Designing a nanobody against CutA

The surface this nanobody covers on CutA, a divalent-cation tolerance protein, is built from strands, neighboring loops and the edge of a helix. It mixes aromatic side chains with charged ones, many of them acidic.

Target sequence: MILVYSTFPNEEKALEIGRKLLEKRLIACFNAFEIRSGYWWKGEIVQDKEWAAIFKTTEEKEKELYEELRKLHPYETPAIFTLKVENVLTEYMNWLRESVL

Starting nanobody: QVQLAETGGGLVQPGGARTLSCAASESLFKIYGLGWYRQAPGKPRELVAEITPGGGTIYGDSLKGRFTISRDNAANTVNLQMNNLAPEDTALYYCNAGDTGPHYGKEYWGQGTQVTVSS

Modelled complex:
């Protein structure tokens, strides 16, 4: 399985996009949470508040998930990256595969 | 199609104060960094202040301590409080919506509002 991570400007966008990806069977589930961010912006270090989501799916869904997430994402250059899961509980992996069929 | 509209410009005396307001469409307000640039005659446009949907702020170096940017989420407005104004603050002030941090995107500009500081 894989985790795909992205950040969003607010909770509404994180939840809206997560629901649309579920409806398309591109993900088995997602987790959304508030984050505190630090980054360079126009020569300054900014502290900010954003939302993040972890989208859980199979490796086979990765390409289509990236394409759809890029289309739905409110940012033009969003952070989107994959974390590969080394080990997972077998029963959870079976549920995850069934959820994206 | 009006996406950004500035108000609050005009004539002000040296040492005075003024608040500029930028009304934004809901989609711009919720997603983009909103803020202010200014351009004095014969000078390049310069950053005044910007604020993100999450409340992150930046200011132009020459403006520290005198100018404060804020959001009014109920009105979908971004406000610039300008204090202790001087003749060098005379400029056309533009509202801008643009990217924050690594999020490159389209830029939107208002028509501008004139602030003139003179006795």
């Amino acid at each position: 399985m894989i985790l795909v991570y992205s950040t969003f400007p607010n909770e509404e966008k994180a939840l809206e996009i997560g629901r649309k990806l579920l409806e398309k069977r591109l993900i088995a589930c997602f987790n959304a949470f508030e984050i505190r961010s630090g980054y360079w912006w126009k020569g300054e270090i900014v502290q900010d508040k954003e939302w993040a989501a972890i989208f859980k799916t199979t490796e086979e869904k990765e390409k289509e998930l990236y394409e759809e997430l890029r289309k739905l994402h409110p940012y033009e250059t969003p952070a989107i990256f994959t974390l590969k899961v080394e080990n997972v509980l077998t029963e959870y992996m079976n549920w995850l595969r069934e959820s994206v069929l | 199609q009006v996406q950004l509209a500035e108000t609050g410009g005009g004539l002000v005396q040296p040492g005075g104060a003024r608040t500029l307001s930028c009304a934004a469409s809901e989609s711009l307000f919720k997603i983009y960094g909103l803020g202010w640039y200014r351009q004095a005659p014969g000078k390049p446009r310069e950053l005044v202040a910007e604020i993100t949907p999450g409340g992150g702020t930046i200011y132009g170096d020459s403006l520290k301590g005198r100018f404060t940017i804020s959001r009014d989420n109920a009105a979908n407005t971004v406000n610039l409080q300008m204090n202790n104004l001087a003749p060098e603050d005379t400029a056309l002030y533009y509202c801008n919506a643009g990217d924050t941090g690594p999020h490159y995107g389209k830029e939107y500009w208002g028509q501008g509002t004139q602030v003139t500081v003179s006795s």

All structures and binding outcomes here come from calculation, not experiment. Numbering runs sequentially along each chain, without an antibody scheme. Changes are always in the nanobody, and the partners they touch belong to CutA. Each mutant is made from, and compared with, the best design so far.

What happens with I to K at position 31 and T to Q at position 57? I31, in CDR1, rests against P74, while T57, in CDR2, grazes V46. Result: predicted affinity falls sharply, and no reliable binding pose emerges. Either change could be responsible.

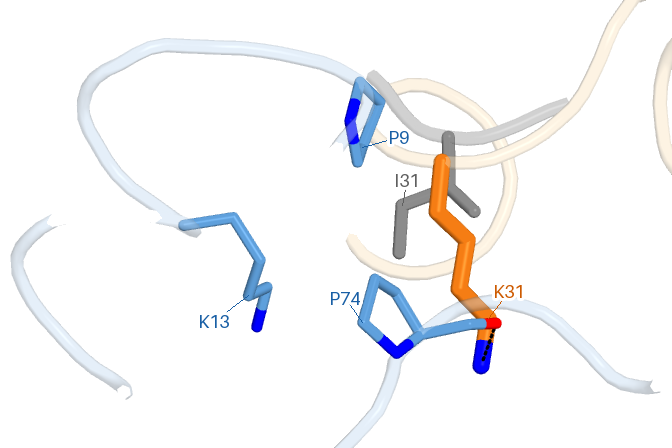
I to K at position 31 near CutA's P9, K13 and P74, with the old side chain gray, the new one orange and target residues blue. Here and below, any dashes link polar atoms that lie close in one sampled model; the text follows the consensus of the predictions, so the two can differ.

What about G to D at position 55, G to A at position 101 and Y to H at position 104? G55 skims D48. In CDR3, G101 skims Y39, W40 and W41, and Y104 lightly touches E76 and T77. Result: the calculation disfavors this mutant. A101 settles against Y39 and W41, but the nanobody's T100 loses its packing with W41, so one contact may displace another.

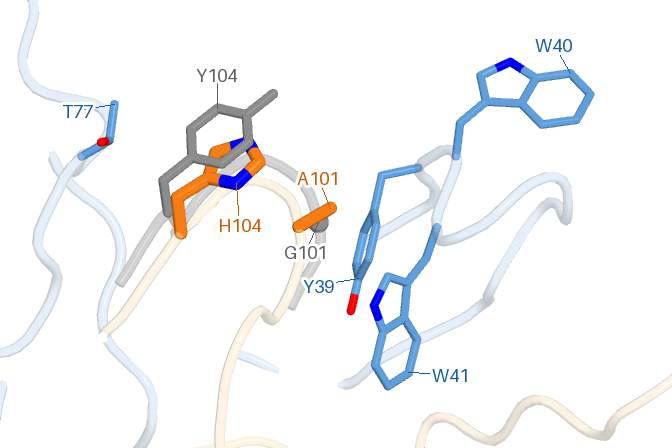
G to A at position 101 and Y to H at position 104, with CutA's Y39, W40, W41 and T77.

How do E to T at position 50 and P to L at position 102 fare? The nanobody's E50, in CDR2, lies against W41 and K42 and forms a salt bridge with the lysine. P102 just reaches T77. Result: the mutant ranks far lower, with no dependable pose. Shortening one side chain and removing proline's constraint on CDR3 could each contribute.

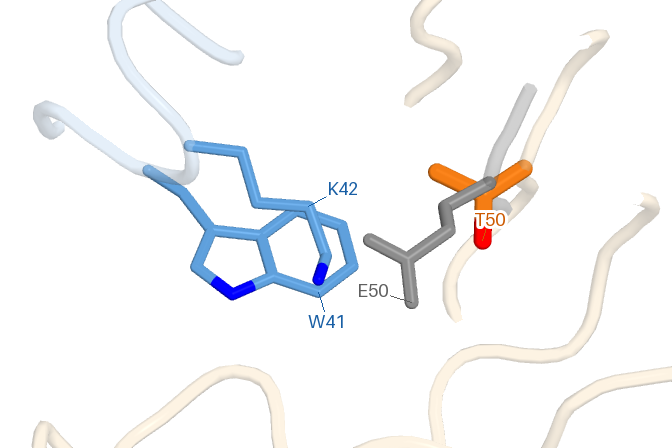
E to T at position 50, beside CutA's W41 and K42.

What does I to L at position 31 do? The isoleucine sits against P74. Result: the mutant is predicted to bind more weakly, and its placement is uncertain. Leucine is similarly hydrophobic but branches farther from the backbone, suggesting that shape matters here.

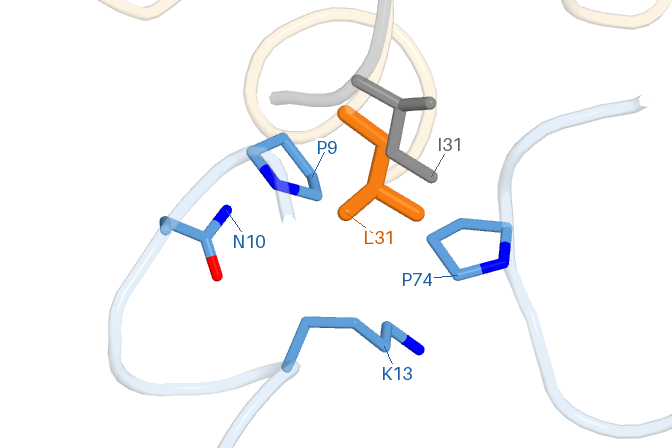
I to L at position 31, with CutA's P9, N10, K13 and P74.

What follows from G to R at position 55, G to M at position 56 and D to L at position 99? G55 brushes D48, G56's backbone hydrogen-bonds to that same aspartate, and D99, in CDR3, brushes W41. Result: the calculation strongly disfavors the trio and finds no convincing pose. Bulky replacements for the glycines may distort CDR2, though no change is isolated.

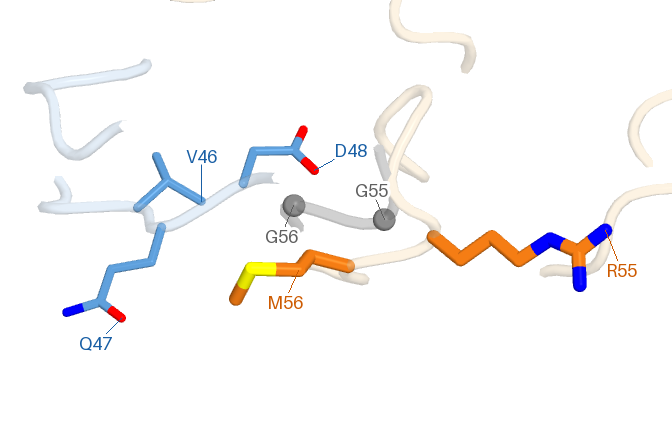
G to R at position 55 and G to M at position 56, near CutA's V46, Q47 and D48.

And I to K at position 31 alone? The starting contact is again with P74. Result: this is expected to reduce affinity greatly, leaving no trustworthy pose. The lysine thus suffices for a large predicted loss, plausibly because it brings charge to a nonpolar contact near CutA's own K13.

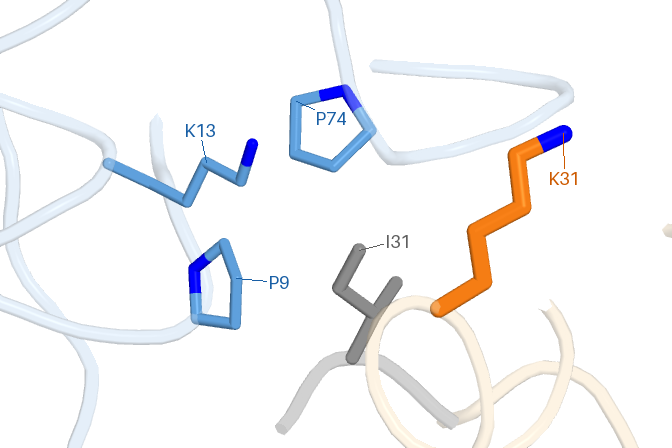
I to K at position 31, among CutA's P9, K13 and P74.

Does I to L at position 51 matter? This CDR2 residue has only marginal contact with W41. Result: predicted affinity drops steeply, and the complex cannot be modelled with confidence. The contacts do not explain this, though I51 may support the loop from within.

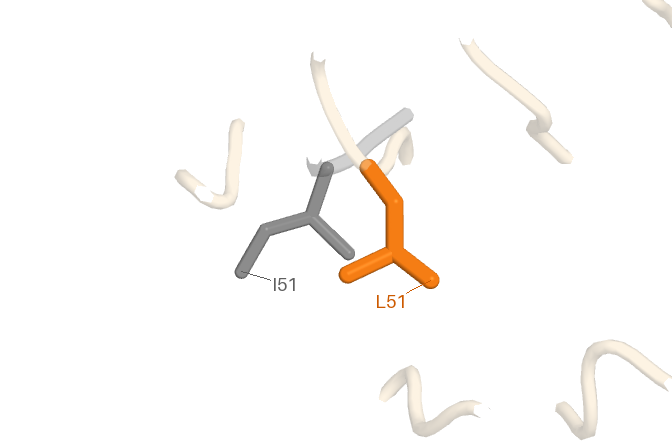
I to L at position 51, with no target residue near enough to draw.

What about E to L at position 50, I to V at position 58 and Y to L at position 104? The nanobody's E50 contacts W41 and salt-bridges K42, I58 in CDR2 covers W41, K42 and E44, and Y104 grazes E76 and T77. Result: the mutant is predicted to bind more tightly and becomes the best design so far. L50 and V58 both lie against W41 and K42, while L104 skims Y75 and E76. The salt bridge is evidently dispensable in this combination, perhaps because nonpolar side chains suit the tryptophan ring and the lysine's hydrocarbon stem. The credit cannot be divided among the changes.

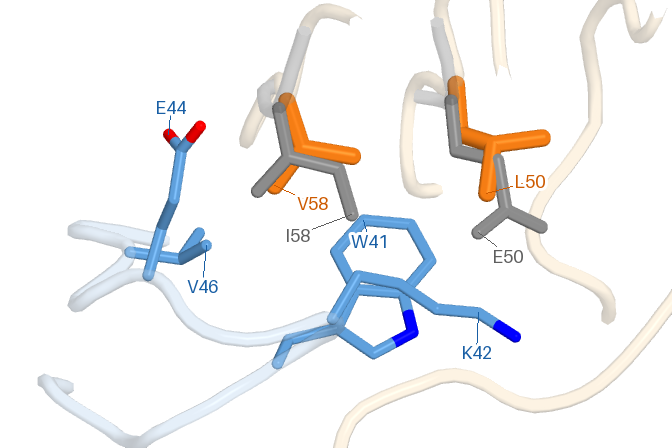
E to L at position 50 and I to V at position 58, with CutA's W41, K42, E44 and V46.

How do V to F at position 58 and T to A at position 100 compare? V58 nestles against W41 and K42, and T100 now touches W41 only lightly. Result: the pair ranks much lower and yields no reliable pose. Phenylalanine may be too large for the site, but the alanine could also matter.

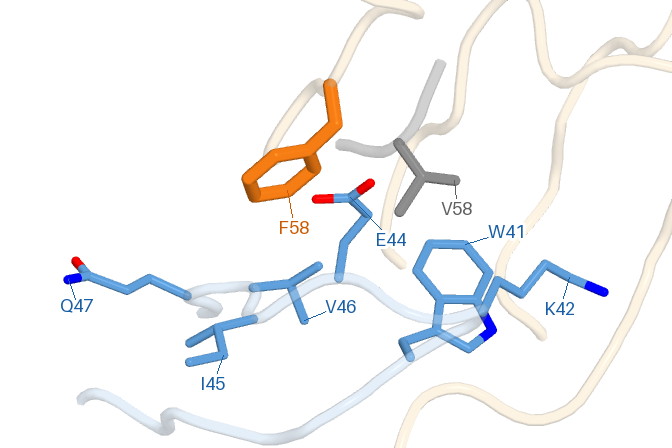
V to F at position 58, beside CutA's W41, K42 and E44 through Q47.

What comes of I to P at position 31 and D to E at position 99? I31 contacts P74, and D99's backbone now hydrogen-bonds to W41. Result: predicted affinity falls. P31 meets Y75 instead, and E99 hydrogen-bonds to the backbone of E76, close to its like charge. The interface rearranges, gaining some contacts but losing the salt bridge from the nanobody's K30 to E12 and the hydrogen bonds from its Y37 to K42 and G56 to D48.

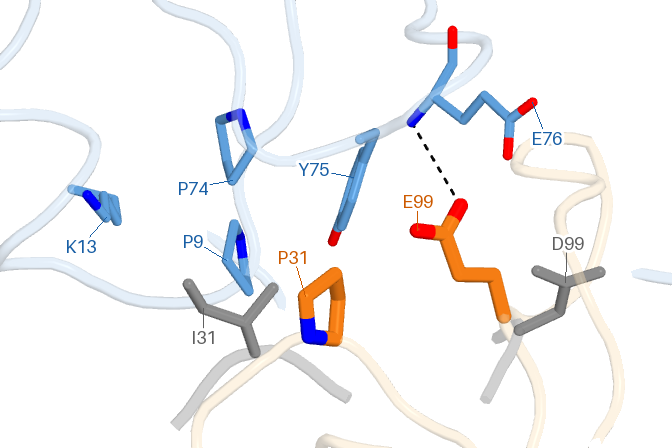
I to P at position 31 and D to E at position 99, with CutA's P9, K13, P74, Y75 and E76.

What does G to K at position 101 bring? The glycine lies at the fringe of Y39, W40 and W41. Result: this mutant ranks lower. K101 leans on Y39 and forms a salt bridge with CutA's E50, and the nanobody's D99 gains one with K42. The added contacts do not explain the loss; the loop may need glycine's flexibility.

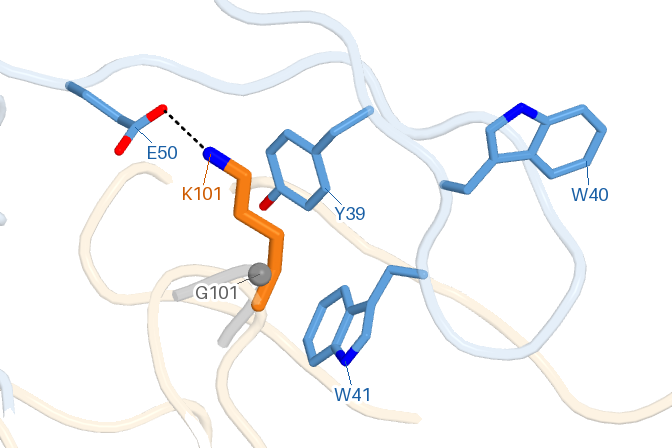
G to K at position 101, near CutA's Y39, W40, W41 and E50.

And K to D at position 30 with G to L at position 101? K30, in CDR1, salt-bridges E12 and hydrogen-bonds to N10 through its backbone, while G101 skims Y39 through W41. Result: much weaker binding is predicted. D30 only grazes P9 and N10, and L101 presses against Y39 and Y75. The nanobody's E107 gains a salt bridge to K42, but its Y37 and V58 lose their hold on that lysine, and G56 loses its bond to D48. Charge reversal near E12 and crowding at 101 are both plausible causes.

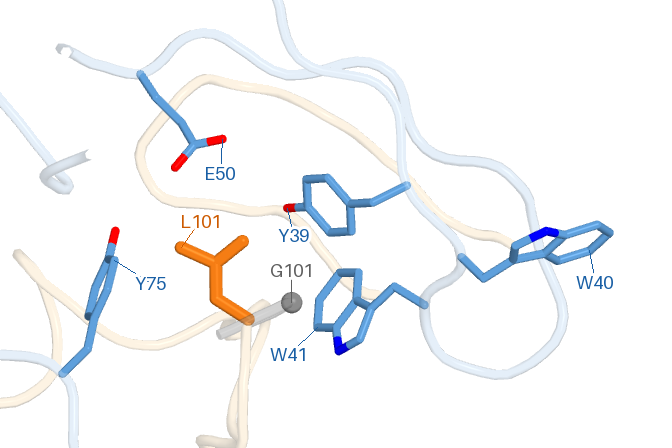
G to L at position 101, with CutA's Y39, W40, W41, E50 and Y75.

What is the effect of G to S at position 56? The glycine's backbone hydrogen-bonds to D48. Result: the change is expected to reduce affinity. S56 bonds to the backbone of Q47, and the nanobody's G54 takes over at D48. T100 gains contact with Y39, but I31 no longer packs against P74, nor V58 against K42. Even a small side chain here appears to shift the whole fit.

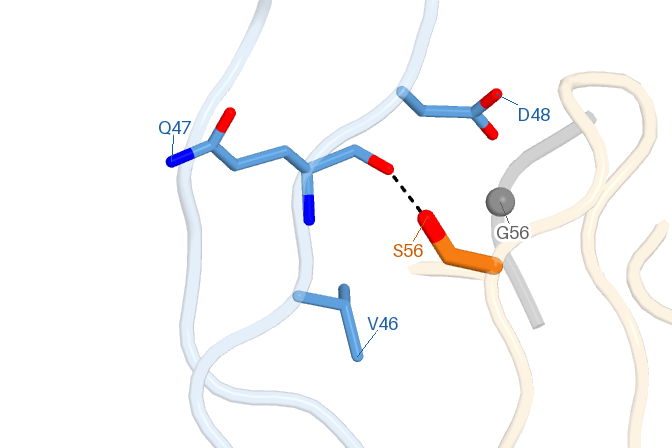
G to S at position 56, beside CutA's V46, Q47 and D48.

How about G to L at position 54, P to L at position 102 and H to F at position 103? All sit at the margin: G54 by D48 and K49, P102 by T77, and H103 by Y75 and T77. Result: the mutant is heavily disfavored by the calculation, with no credible pose. Both mutants with L102 rank far lower, but neither tests it alone.

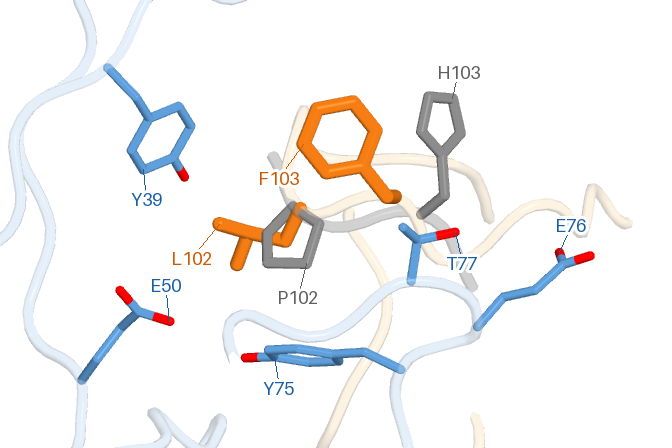
P to L at position 102 and H to F at position 103, with CutA's Y39, E50, Y75, E76 and T77.

What happens with D to P at position 99? The aspartate's backbone hydrogen-bonds to W41. Result: predicted affinity rises, making this the best design so far. P99 only brushes W41, so contacts do not account for the gain. Proline may hold CDR3 in a suitable shape, and it removes a negative charge facing a largely acidic surface.

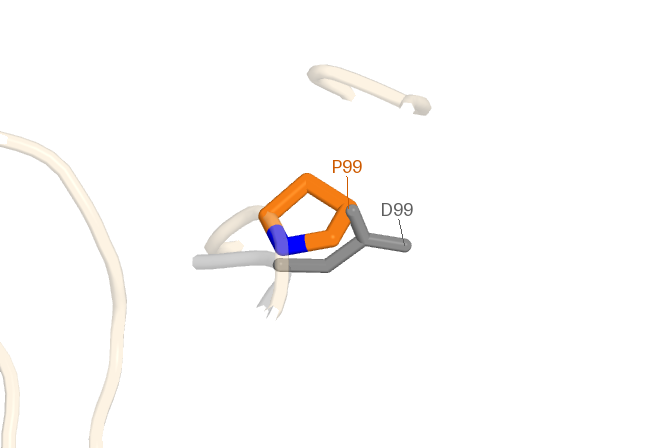
D to P at position 99, with no target residue close enough to show.

What about N to S at position 96 and L to N at position 104? N96, at the base of CDR3, has no lasting target contact, and L104 now rests against T77. Result: the calculation favors the pair, and both are carried forward. S96 also makes no steady contact, while N104 keeps the packing and adds a hydrogen bond to T77. The nanobody's H103 gains a backbone-to-backbone bond with E76 as G105 loses its bond there. Better polar pairing with this loop is a likely reason, although the serine could help indirectly.

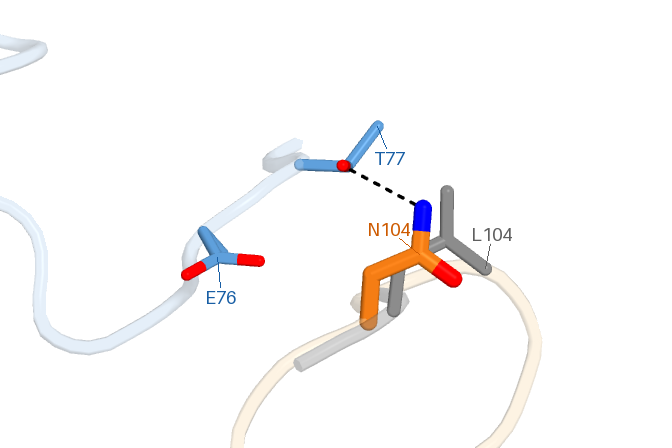
L to N at position 104, next to CutA's E76 and T77.

How do L to A at position 50, T to K at position 100 and N to D at position 104 fare? L50 lies against W41 and K42, T100 against W41, and N104 hydrogen-bonds to T77. Result: the mutant is predicted to bind more weakly. A50 keeps both partners, and K100 adds salt bridges to CutA's D48 and E50 and a hydrogen bond to Y75. However, D104 only skims E76 and T77, and the nanobody's H103 loses its backbone-to-backbone bonds with them. Repulsion between D104 and E76 may outweigh the gains.

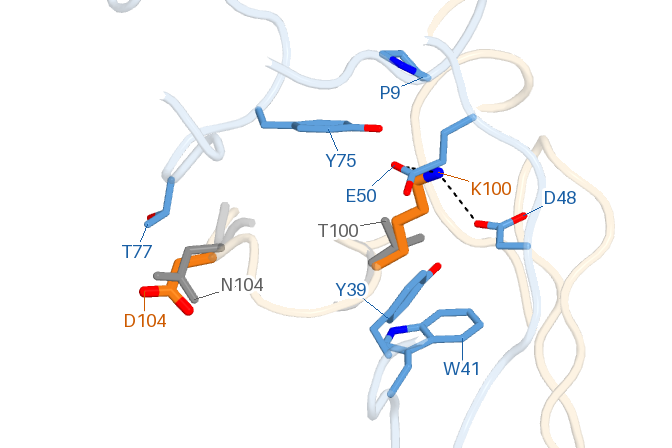
T to K at position 100 and N to D at position 104, with CutA's P9, Y39, W41, D48, E50, Y75 and T77.

The best design overall carries L50, V58, S96, P99 and N104. It ranks far above the start in predicted binding, and its modelled interface is moderately confident.

Final nanobody: QVQLAETGGGLVQPGGARTLSCAASESLFKIYGLGWYRQAPGKPRELVALITPGGGTVYGDSLKGRFTISRDNAANTVNLQMNNLAPEDTALYYCSAGPTGPHNGKEYWGQGTQVTVSS

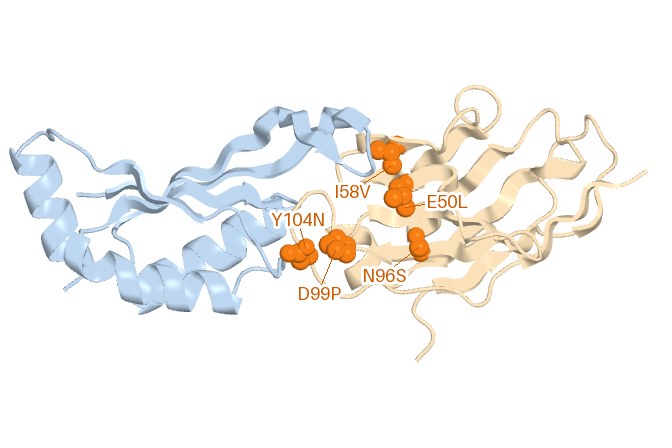
The final complex, with CutA pale blue, the nanobody pale orange and side chains that differ from the start as orange spheres.

The predictions favor a binder that covers CutA's W41 and K42 with modest nonpolar side chains, L50 and V58, supported by T100 on the tryptophan and a hydrogen bond from Y37 to the lysine. T52 and the backbone of G56 hold D48, and the backbone of Y59 bonds to E44. In CDR1, the favored design keeps a positive K30 for E12 and isoleucine at 31 for P74 and Y75. In CDR3, it has proline at 99, H103 pairing backbone to backbone with E76 and T77, and a neutral, polar N104 for T77.

The calculations argue against replacing I31 or I51, even with leucine, and against adding side chains at G56 or G101. With less certainty, since these changes came in groups, they discourage an aromatic at 58, acids at 30 or 104, and leucine at 102. Extra salt bridges alone do not raise predicted affinity in these mutants, where loop shape and close fit appear to count for more.